# Exploring a nanobody interface with a DUF433 protein

The target is a DUF433 domain-containing protein from the Terrabacteria group.

Target sequence: MIARQPGIRRGRPILAGTSVSVNRIVRWHKQGIAPEEIGRRIGHVSIAQIYAALTYYHANREAVEADMAGEDEEADRLEQEWYEAERGQR

Starting nanobody, numbered sequentially along the chain: QWQLVESGGGLVQAGGSLRLSCTASGFDFQINRMGWYRQTAGNEREWVAHIRDRGTTKYADSVKGRFTISRDNAKNTVYLQMNSLKPEDTAVYYCATLELSDSLTVSWGQGTPVTVSS

Folding the sequences together gives this model.
């Protein structure tokens, strides 16, 4: 089951009852890693949950791709801010 | 959370080359951004390079054209190939991981010293 929860992954889609985001599973999927192996690497989610995330992705492909691109942009901004704060902090 | 081990540092003459390695364990290495930083005595740690999960790279201006970051996802290892080394590249080099899927979390290795003699 896919859910959104305030305060978890900034409200992004997650596997219900976990903090595992759909985006994390999709990033593994896009590297060609099979669903069974994704489950082994994460370690505490079922194969059914992995397939639910992949089904969600393919049903909402454009939205999920845009959200992942937004994550990449946010990481670039935070890395730059961290670098500037580190210089000023230390 | 992240366990990062750098290796490959040492003493090298100016103009020489060195390859640093960083092995990550217990983490989602292949889907996280990895980076290299360096610190000279009495100075702040400075960003050197990063590599994204899909392989896109970015470099500090001071190292562009001389340093190359790469990753081997099968070995959970990121590399920094340093060519045309200069004495000002002398520093302790740190591997860092930045968690990509939610908030930015930075984890550090212990560092590997590099000395470039003139």
């Amino acid at each position: 089951m896919i859910a959104r929860q305030p305060g978890i992954r900034r409200g992004r889609p997650i596997l219900a009852g976990t903090s595992v985001s759909v985006n994390r599973i999709v990033r593994w999927h896009k590297q060609g890693i099979a669903p069974e192996e994704i489950g082994r690497r994460i370690g505490h989610v079922s194969i059914a949950q992995i397939y639910a995330a992949l089904t969600y992705y393919h049903a909402n492909r454009e939205a999920v791709e845009a959200d992942m691109a937004g994550e990449d942009e946010e990481a670039d901004r935070l890395e730059q801010e961290w670098y500037e704060a580190e210089r000023g902090q230390r | 959370q992240w366990q990062l081990v750098e290796s490959g540092g040492g003493l090298v003459q100016a103009g020489g080359s060195l390859r640093l390695s960083c092995t990550a364990s217990g983490f989602d290495f292949q889907i996280n951004r990895m980076g290299w930083y360096r610190q000279t005595a009495g100075n702040e740690r400075e960003w050197v390079a990063h590599i994204r999960d899909r392989g896109t790279t970015k470099y500090a201006d001071s190292v562009k054209g001389r340093f190359t970051i790469s990753r081997d996802n099968a070995k959970n290892t990121v590399y920094l190939q340093m060519n045309s080394l200069k004495p000002e590249d002398t520093a302790v080099y740190y591997c860092a991981t930045l968690e990509l899927s939610d908030s930015l979390t930075v984890s550090w290795g212990q560092g590997t010293p590099v000395t470039v003699s003139s």

All structures and binding effects here are computed predictions, not measurements.

## 1. R54K

How would binding shift if the nanobody took on R54K?

Prediction: It would probably stay about the same. The starting design remains the parent, the best design so far and the basis for the next variant.

In CDR2, the binder's Arg54 sits near another positive charge, the target's Lys30. Lysine instead forms a salt bridge with target Asp72, but binder Arg52 stops packing against that aspartate. The gain and loss may cancel.

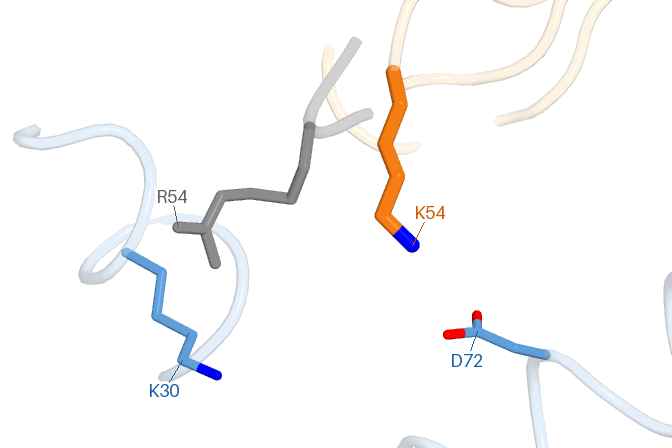
R54K beside target Lys30 and Asp72, with the old side chain gray, the new one orange and target residues blue. Only one of the repeated predictions is pictured each time, with dashes for its possible hydrogen bonds; the text counts only contacts that most of the models share.

## 2. I31W+R54D

Does I31W+R54D weaken or strengthen binding?

Prediction: It likely weakens it, and the parent stays.

The binder's Ile31, in CDR1, rests against target Arg24, Arg27 and Trp28, where tryptophan may be too bulky. Aspartate at binder position 54 could in principle suit target Lys30. However, the variant has no reliable modelled pose, and neither change can be blamed alone.

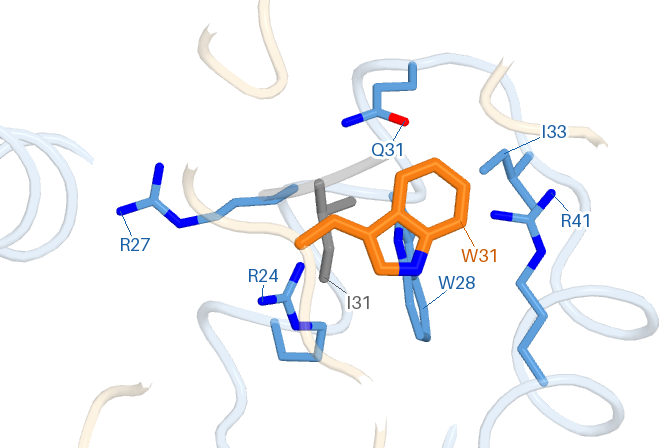
I31W among target Arg24, Arg27, Trp28 and Gln31.

## 3. L98I

Can the L98I variant out-bind the parent?

Prediction: Yes, by a large computed margin. It becomes the parent.

In CDR3, the binder's Leu98 packs only against target Glu79. Isoleucine also reaches Ala75 and Leu78 on the same helix. Binder Arg33 gains a salt bridge to target Asp72, and framework Glu46 and Trp47 settle against target Glu86 and Glu79, although binder Leu104 lets go of Leu78. Isoleucine is the same size as leucine but branches closer to the backbone, a shape that seems to seat the helix better.

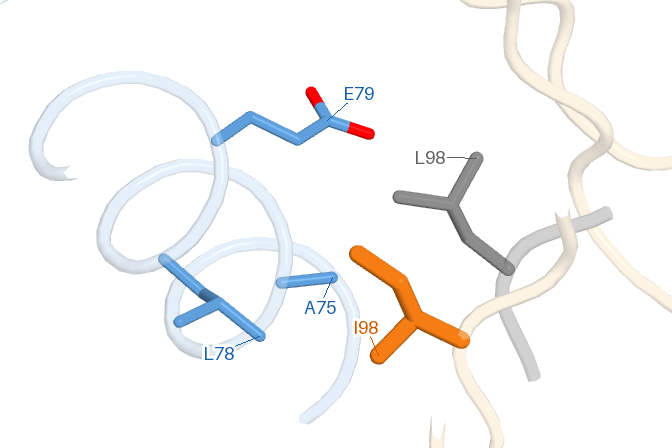
L98I with target Ala75, Leu78 and Glu79.

## 4. R33G

Which binds more tightly, the R33G variant or the parent?

Prediction: The parent is expected to bind far more tightly, and is kept.

The binder's Arg33, in CDR1, forms salt bridges with target Asp72, Asp76 and Glu79, hydrogen-bonds to the Asp72 backbone and lies against Ala75. Glycine has no side chain to do any of this, and no dependable pose emerges. A long, positive side chain appears to anchor the nanobody on this acidic stretch.

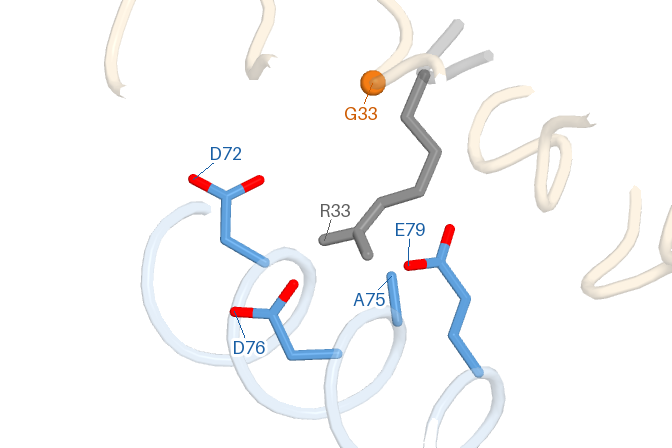
R33G facing target Asp72, Ala75, Asp76 and Glu79.

## 5. H50F+D53P

Would H50F+D53P make a stronger or a weaker candidate?

Prediction: Much weaker, as modelled. Both changes are dropped.

In CDR2, the binder's His50 hydrogen-bonds to target Glu79, while Asp53 forms a salt bridge with target Arg27 and a backbone hydrogen bond with Gln31. Phenylalanine packs against target Asp76 and Glu79 without the hydrogen bond, and proline only grazes Gln31. Together they probably leave polar groups poorly partnered.

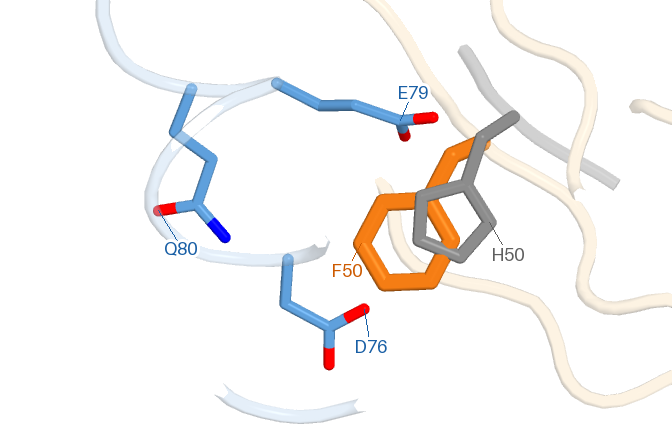
H50F near target Asp76, Glu79 and Gln80.

## 6. R33Y+E99Y

How would binding respond to R33Y+E99Y?

Prediction: It would likely weaken sharply, so the parent stands.

Tyrosine cannot replace the salt bridges from binder Arg33 to the target's acidic helix. Glu99, in CDR3, has no stable target contact to lose. The variant cannot be placed with confidence; given R33G, the missing arginine is the likelier cause.

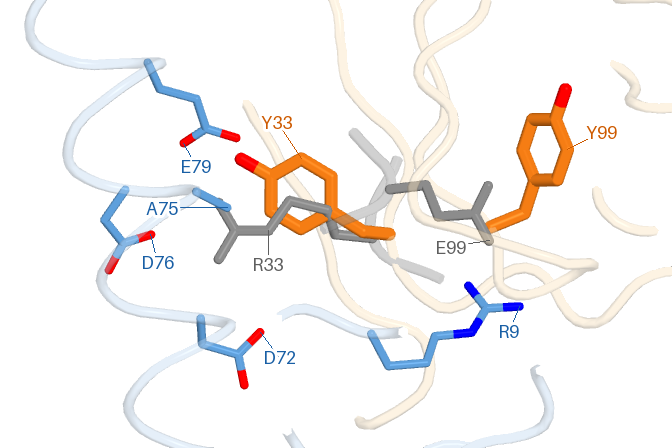
R33Y+E99Y laid onto the parent's pose, with target Arg9, Asp72, Asp76 and Glu79.

## 7. I31Q+D53L

Does I31Q+D53L strengthen binding or weaken it?

Prediction: It is expected to weaken it greatly. Neither change is kept.

The binder's Ile31 packs against target Arg27 and Trp28, and its Asp53 pairs with that arginine's charge. The variant makes the nonpolar residue polar and the charged one nonpolar. Both look like mismatches, though the pose is too uncertain to confirm it.

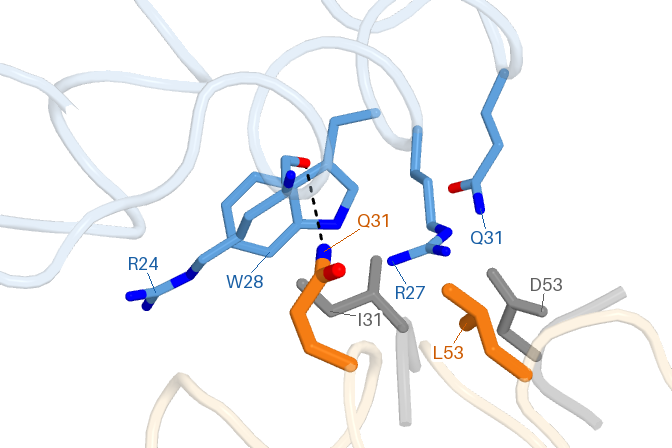
I31Q+D53L with target Arg24, Arg27, Trp28 and Gln31.

## 8. D28Q

Can the D28Q variant bind more tightly than the parent?

Prediction: No, its modelled binding falls short, and Asp28 stays.

This CDR1 aspartate forms a salt bridge with target Arg24. Neutral glutamine merely brushes Arg24 and nearby Trp28. New packing elsewhere, including binder Phe27 against target Arg41, comes with the loss of binder Arg33's bridge to target Asp72. A negative charge seems valuable at position 28.

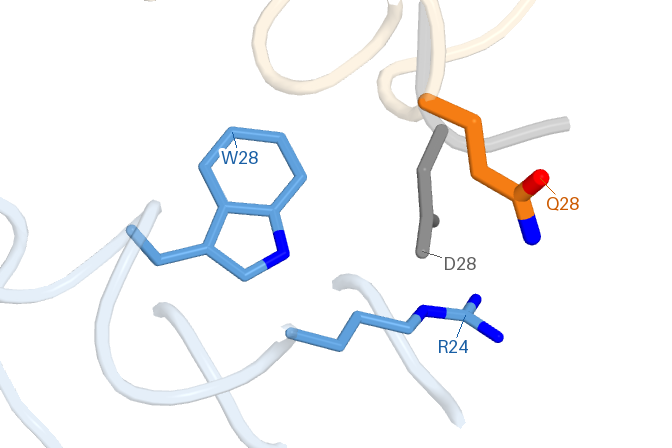
D28Q beside target Arg24 and Trp28.

## 9. D28S+I98T+S101I

Compare D28S+I98T+S101I with the parent: which binds more tightly?

Prediction: The parent, by a wide computed margin, so it carries on.

The binder's Ser28 gives up the bridge to target Arg24, and the smaller, polar Thr98 keeps target Glu79 but loses Ala75 and Leu78. In CDR3, Ile101 skims target Arg9, much as serine does. The pose shifts, and binder Gln30 loses target Gln31. Lost charge pairing and reduced packing may both contribute.

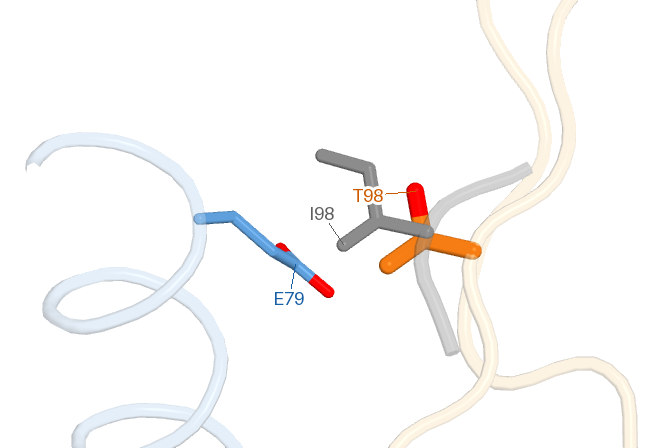
I98T at target Glu79, with the parent laid onto the new pose.

## 10. H50K

Would the H50K variant be a stronger or a weaker binder?

Prediction: Far weaker, it seems. His50 is retained.

Lysine trades histidine's hydrogen bond and packing with target Glu79 for salt bridges to Asp76 and Glu79. That sounds attractive, but binder Arg33 loses its bridge to target Asp72, and binder Gln30 loosens from target Gln31. Perhaps lysine competes with Arg33 for the acidic patch. New salt bridges need not improve the interface as a whole.

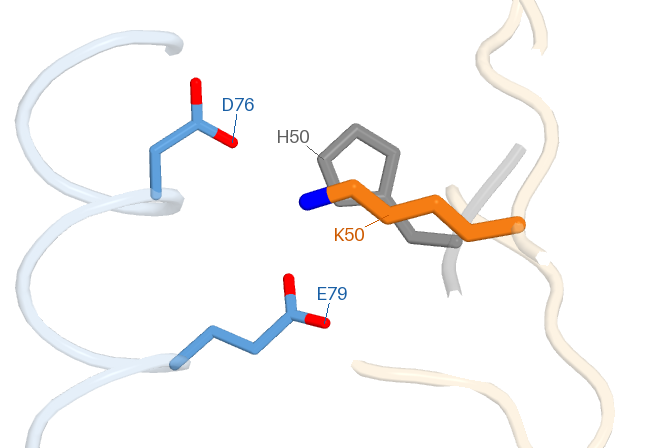
H50K with target Asp76 and Glu79.

## 11. Q30Y+S101G

How would binding shift with Q30Y+S101G?

Prediction: It would probably fall steeply, leaving the parent in place.

The binder's Gln30, in CDR1, lies against target Trp28 and hydrogen-bonds to Gln31 and Arg41. A tyrosine ring may not fit that network. Binder Ser101 only brushes target Arg9 and Arg10, but glycine could loosen its loop. With no trustworthy pose, both explanations are tentative.

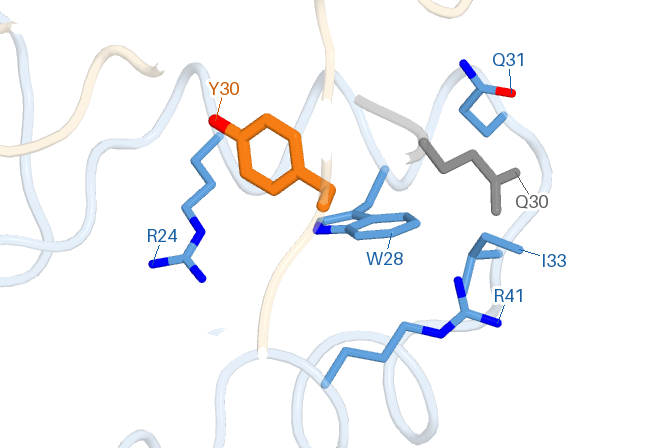
Q30Y laid onto the parent's pose, near target Trp28, Gln31 and Arg41.

## 12. S101E+S103G

Does S101E+S103G weaken or strengthen binding?

Prediction: It strengthens modelled binding, and this variant becomes the parent.

Where serine hardly reaches the target, the binder's Glu101 forms a salt bridge with target Arg9, hydrogen-bonds to Ser21 and the Arg24 backbone, and packs against both arginines. Binder Asp102 also gains a bridge to Arg9. Gly103, like the CDR3 serine it replaces, only grazes target Arg10. An acid in this basic patch is a plausible explanation, though glycine may help the loop adjust.

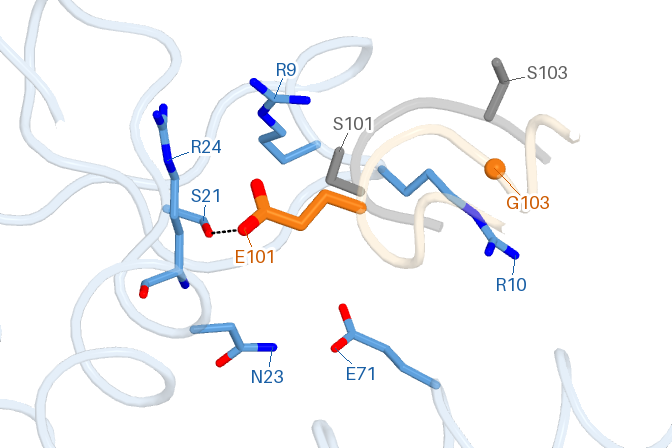
S101E+S103G with target Arg9, Arg10, Ser21 and Arg24.

## 13. Q30F+I98V+L100E

Can Q30F+I98V+L100E out-bind the parent?

Prediction: No, it is expected to fall far short and is set aside.

Phenylalanine lacks the hydrogen-bonding amide that binder Gln30 offers target Gln31 and Arg41. Valine trims the side chain resting on target Ala75 and Glu79. In CDR3, Leu100 leans on target Glu71, which could repel a glutamate. Any of these may matter, as the modelled complex is unreliable.

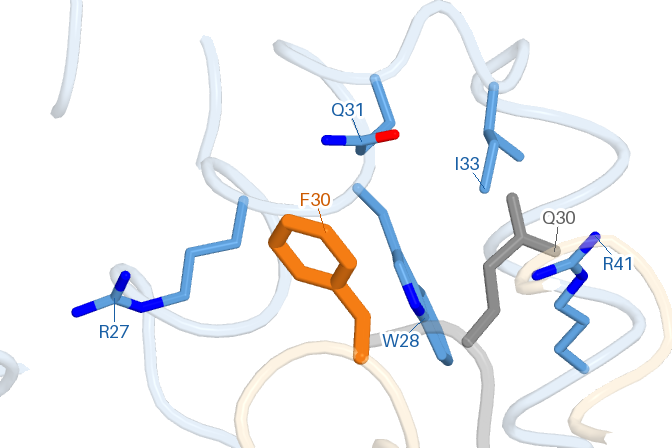
Q30F near target Arg27, Trp28, Gln31 and Arg41.

## 14. N32H+R54N+E101D

Which holds the target more tightly, N32H+R54N+E101D or the parent?

Prediction: The variant does, as computed, and it takes over as parent.

Position 32, in CDR1, has no lasting target contact before or after. The binder's Asn54 makes none either, but removes a positive charge near target Lys30. The shorter Asp101 holds on to target Arg9 and Ser21, loses Arg24 and sits near the like-charged Glu71. The contacts do not clearly explain the gain, especially as R54K also eases the Lys30 repulsion without predicted benefit.

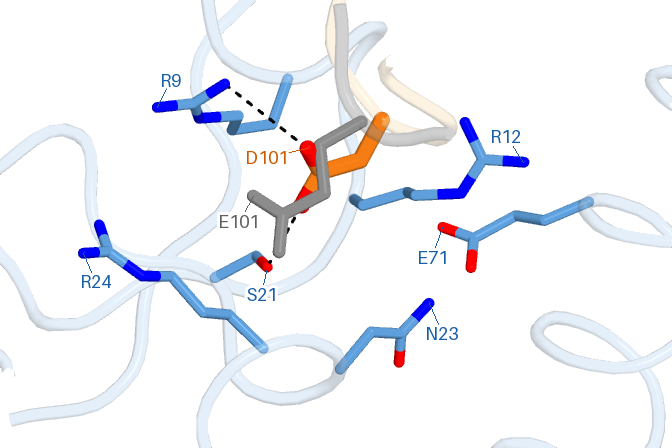
E101D among target Arg9, Ser21, Arg24 and Glu71.

## 15. D28I+D101Y+D102Q

Would D28I+D101Y+D102Q be a stronger or a weaker candidate?

Prediction: Much weaker, it appears. The parent keeps its aspartates.

The binder's Ile28 still packs against target Trp28, and Tyr101 against target Arg9, while Gln102 makes only glancing contact. The salt bridges to target Arg24 and Arg9 are gone. Packing alone seems a poor substitute for charge pairing with these arginines.

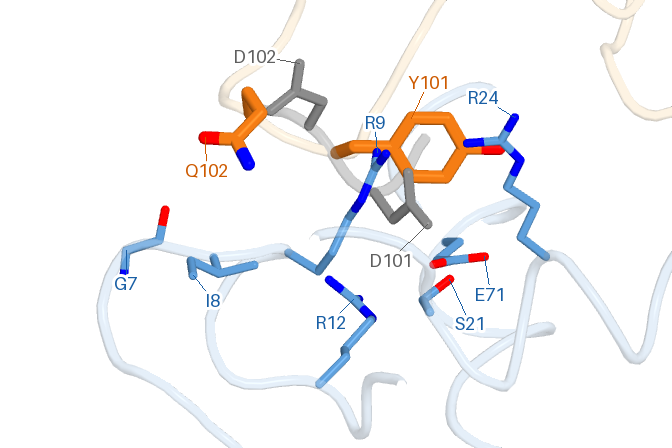
D101Y+D102Q with target Gly7, Arg9, Ser21 and Arg24.

## 16. K58P+L100I+V106I

What would K58P+L100I+V106I do to binding?

Prediction: It would likely weaken it severely, so the parent is unchanged.

The binder's Lys58, in CDR2, forms a salt bridge with target Asp76. Proline removes that charge and could distort the backbone. The CDR3 changes are chemically milder, reshaping Leu100 against target Glu71 and enlarging Val106 near target Leu78. No convincing pose is available to separate their effects.

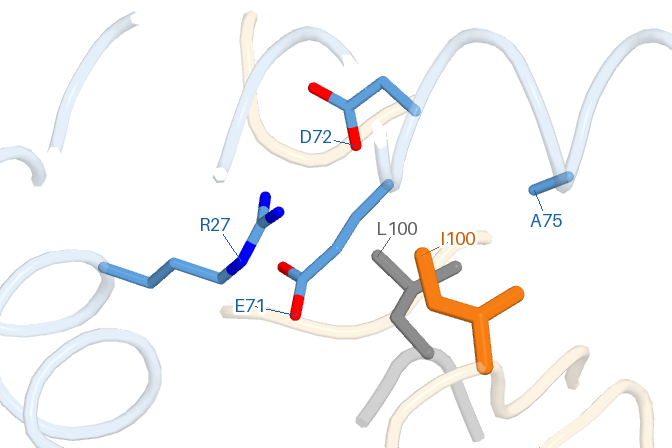
L100I beside target Arg27, Glu71, Asp72 and Ala75.

## 17. Q30Y+I98L+D101A

Does Q30Y+I98L+D101A tighten or loosen binding?

Prediction: It greatly loosens modelled binding and is not carried forward.

The binder's Tyr30 spreads over target Arg24, Arg27, Trp28 and Gln31 but lacks glutamine's hydrogen bond to Arg41. Binder Leu98 loses target Ala75, and Ala101 gives up the polar links to target Arg9 and Ser21. The nanobody shifts, breaking its Asp28 bridge to Arg24. Broader aromatic contact apparently cannot repay these losses.

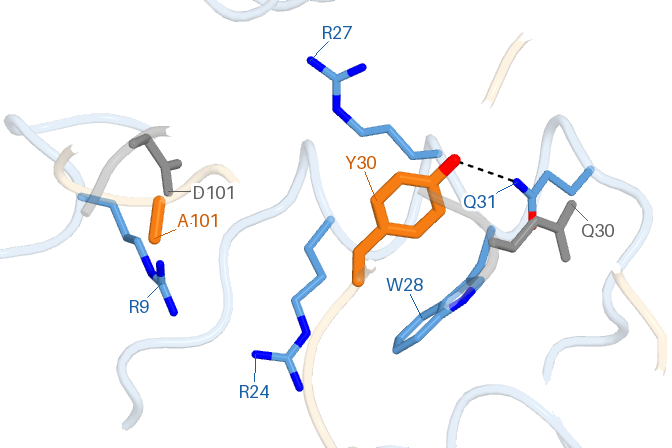
Q30Y+D101A with target Arg9, Arg24, Trp28 and Gln31, the parent laid onto the new pose.

## 18. H50F+K58Y+I98L

Can H50F+K58Y+I98L bind better than the parent?

Prediction: No, its computed binding is far weaker, and the parent stays.

All these binder positions face the target's acidic helix: His50 hydrogen-bonds to Glu79, Lys58 pairs with Asp76, and Ile98 packs against Ala75 and Glu79. The variant removes a hydrogen-bonding group and a charge, and undoes L98I. Its placement is uncertain, but a poorer fit to that helix seems likely.

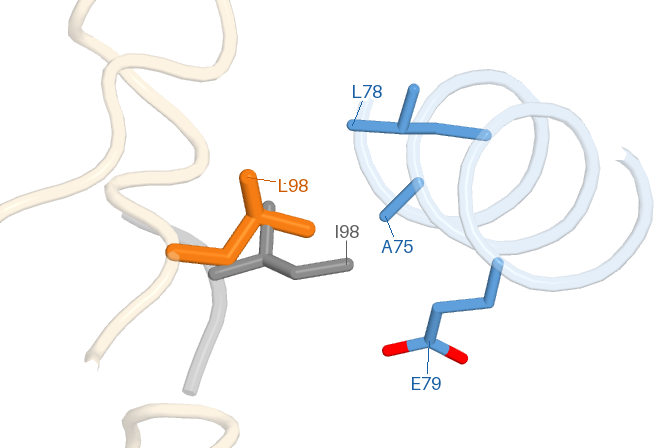
I98L with target Ala75, Leu78 and Glu79.

## What this target wants from a binder

The best design overall is variant 14, which carries N32H+R54N+L98I+S101D+S103G relative to the start. It is predicted to bind far better than the starting nanobody, with a confidently modelled interface.

Final sequence: QWQLVESGGGLVQAGGSLRLSCTASGFDFQIHRMGWYRQTAGNEREWVAHIRDNGTTKYADSVKGRFTISRDNAKNTVYLQMNSLKPEDTAVYYCATIELDDGLTVSWGQGTPVTVSS

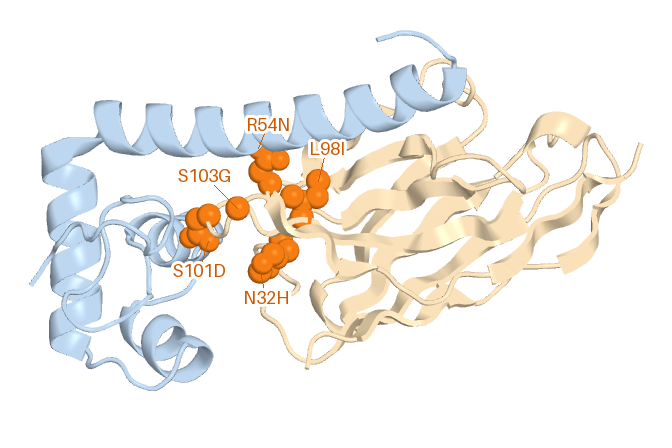
The final complex, with the target pale blue, the binder pale orange and side chains that differ from the start as orange spheres.

Along the target's acidic helix, from Asp72 to Glu79, the predictions favor arginine at binder position 33, histidine over lysine at 50 and isoleucine over leucine at 98. Each preference is large and rests on an isolated change. Binder Arg52 and Lys58 add salt bridges, while framework Tyr37, Trp47 and Trp108 cover target Trp82 and Tyr83 farther along.

Opposite the target's arginines, the predictions favor acids: binder Asp28 for Arg24, Asp53 for Arg27, and Asp102 plus aspartate or glutamate at 101 for Arg9. Around target Trp28, they favor the binder's hydrogen-bonding Gln30 and compact, nonpolar Ile31. Apart from Asp28, these preferences come from combined changes and are less certain.

The predictions argue against neutralizing those charges, adding a lysine at 50, or putting aromatic bulk at 30, 31 or 33. They favor a binder that meets each charged patch with its opposite and fits closely against the helix.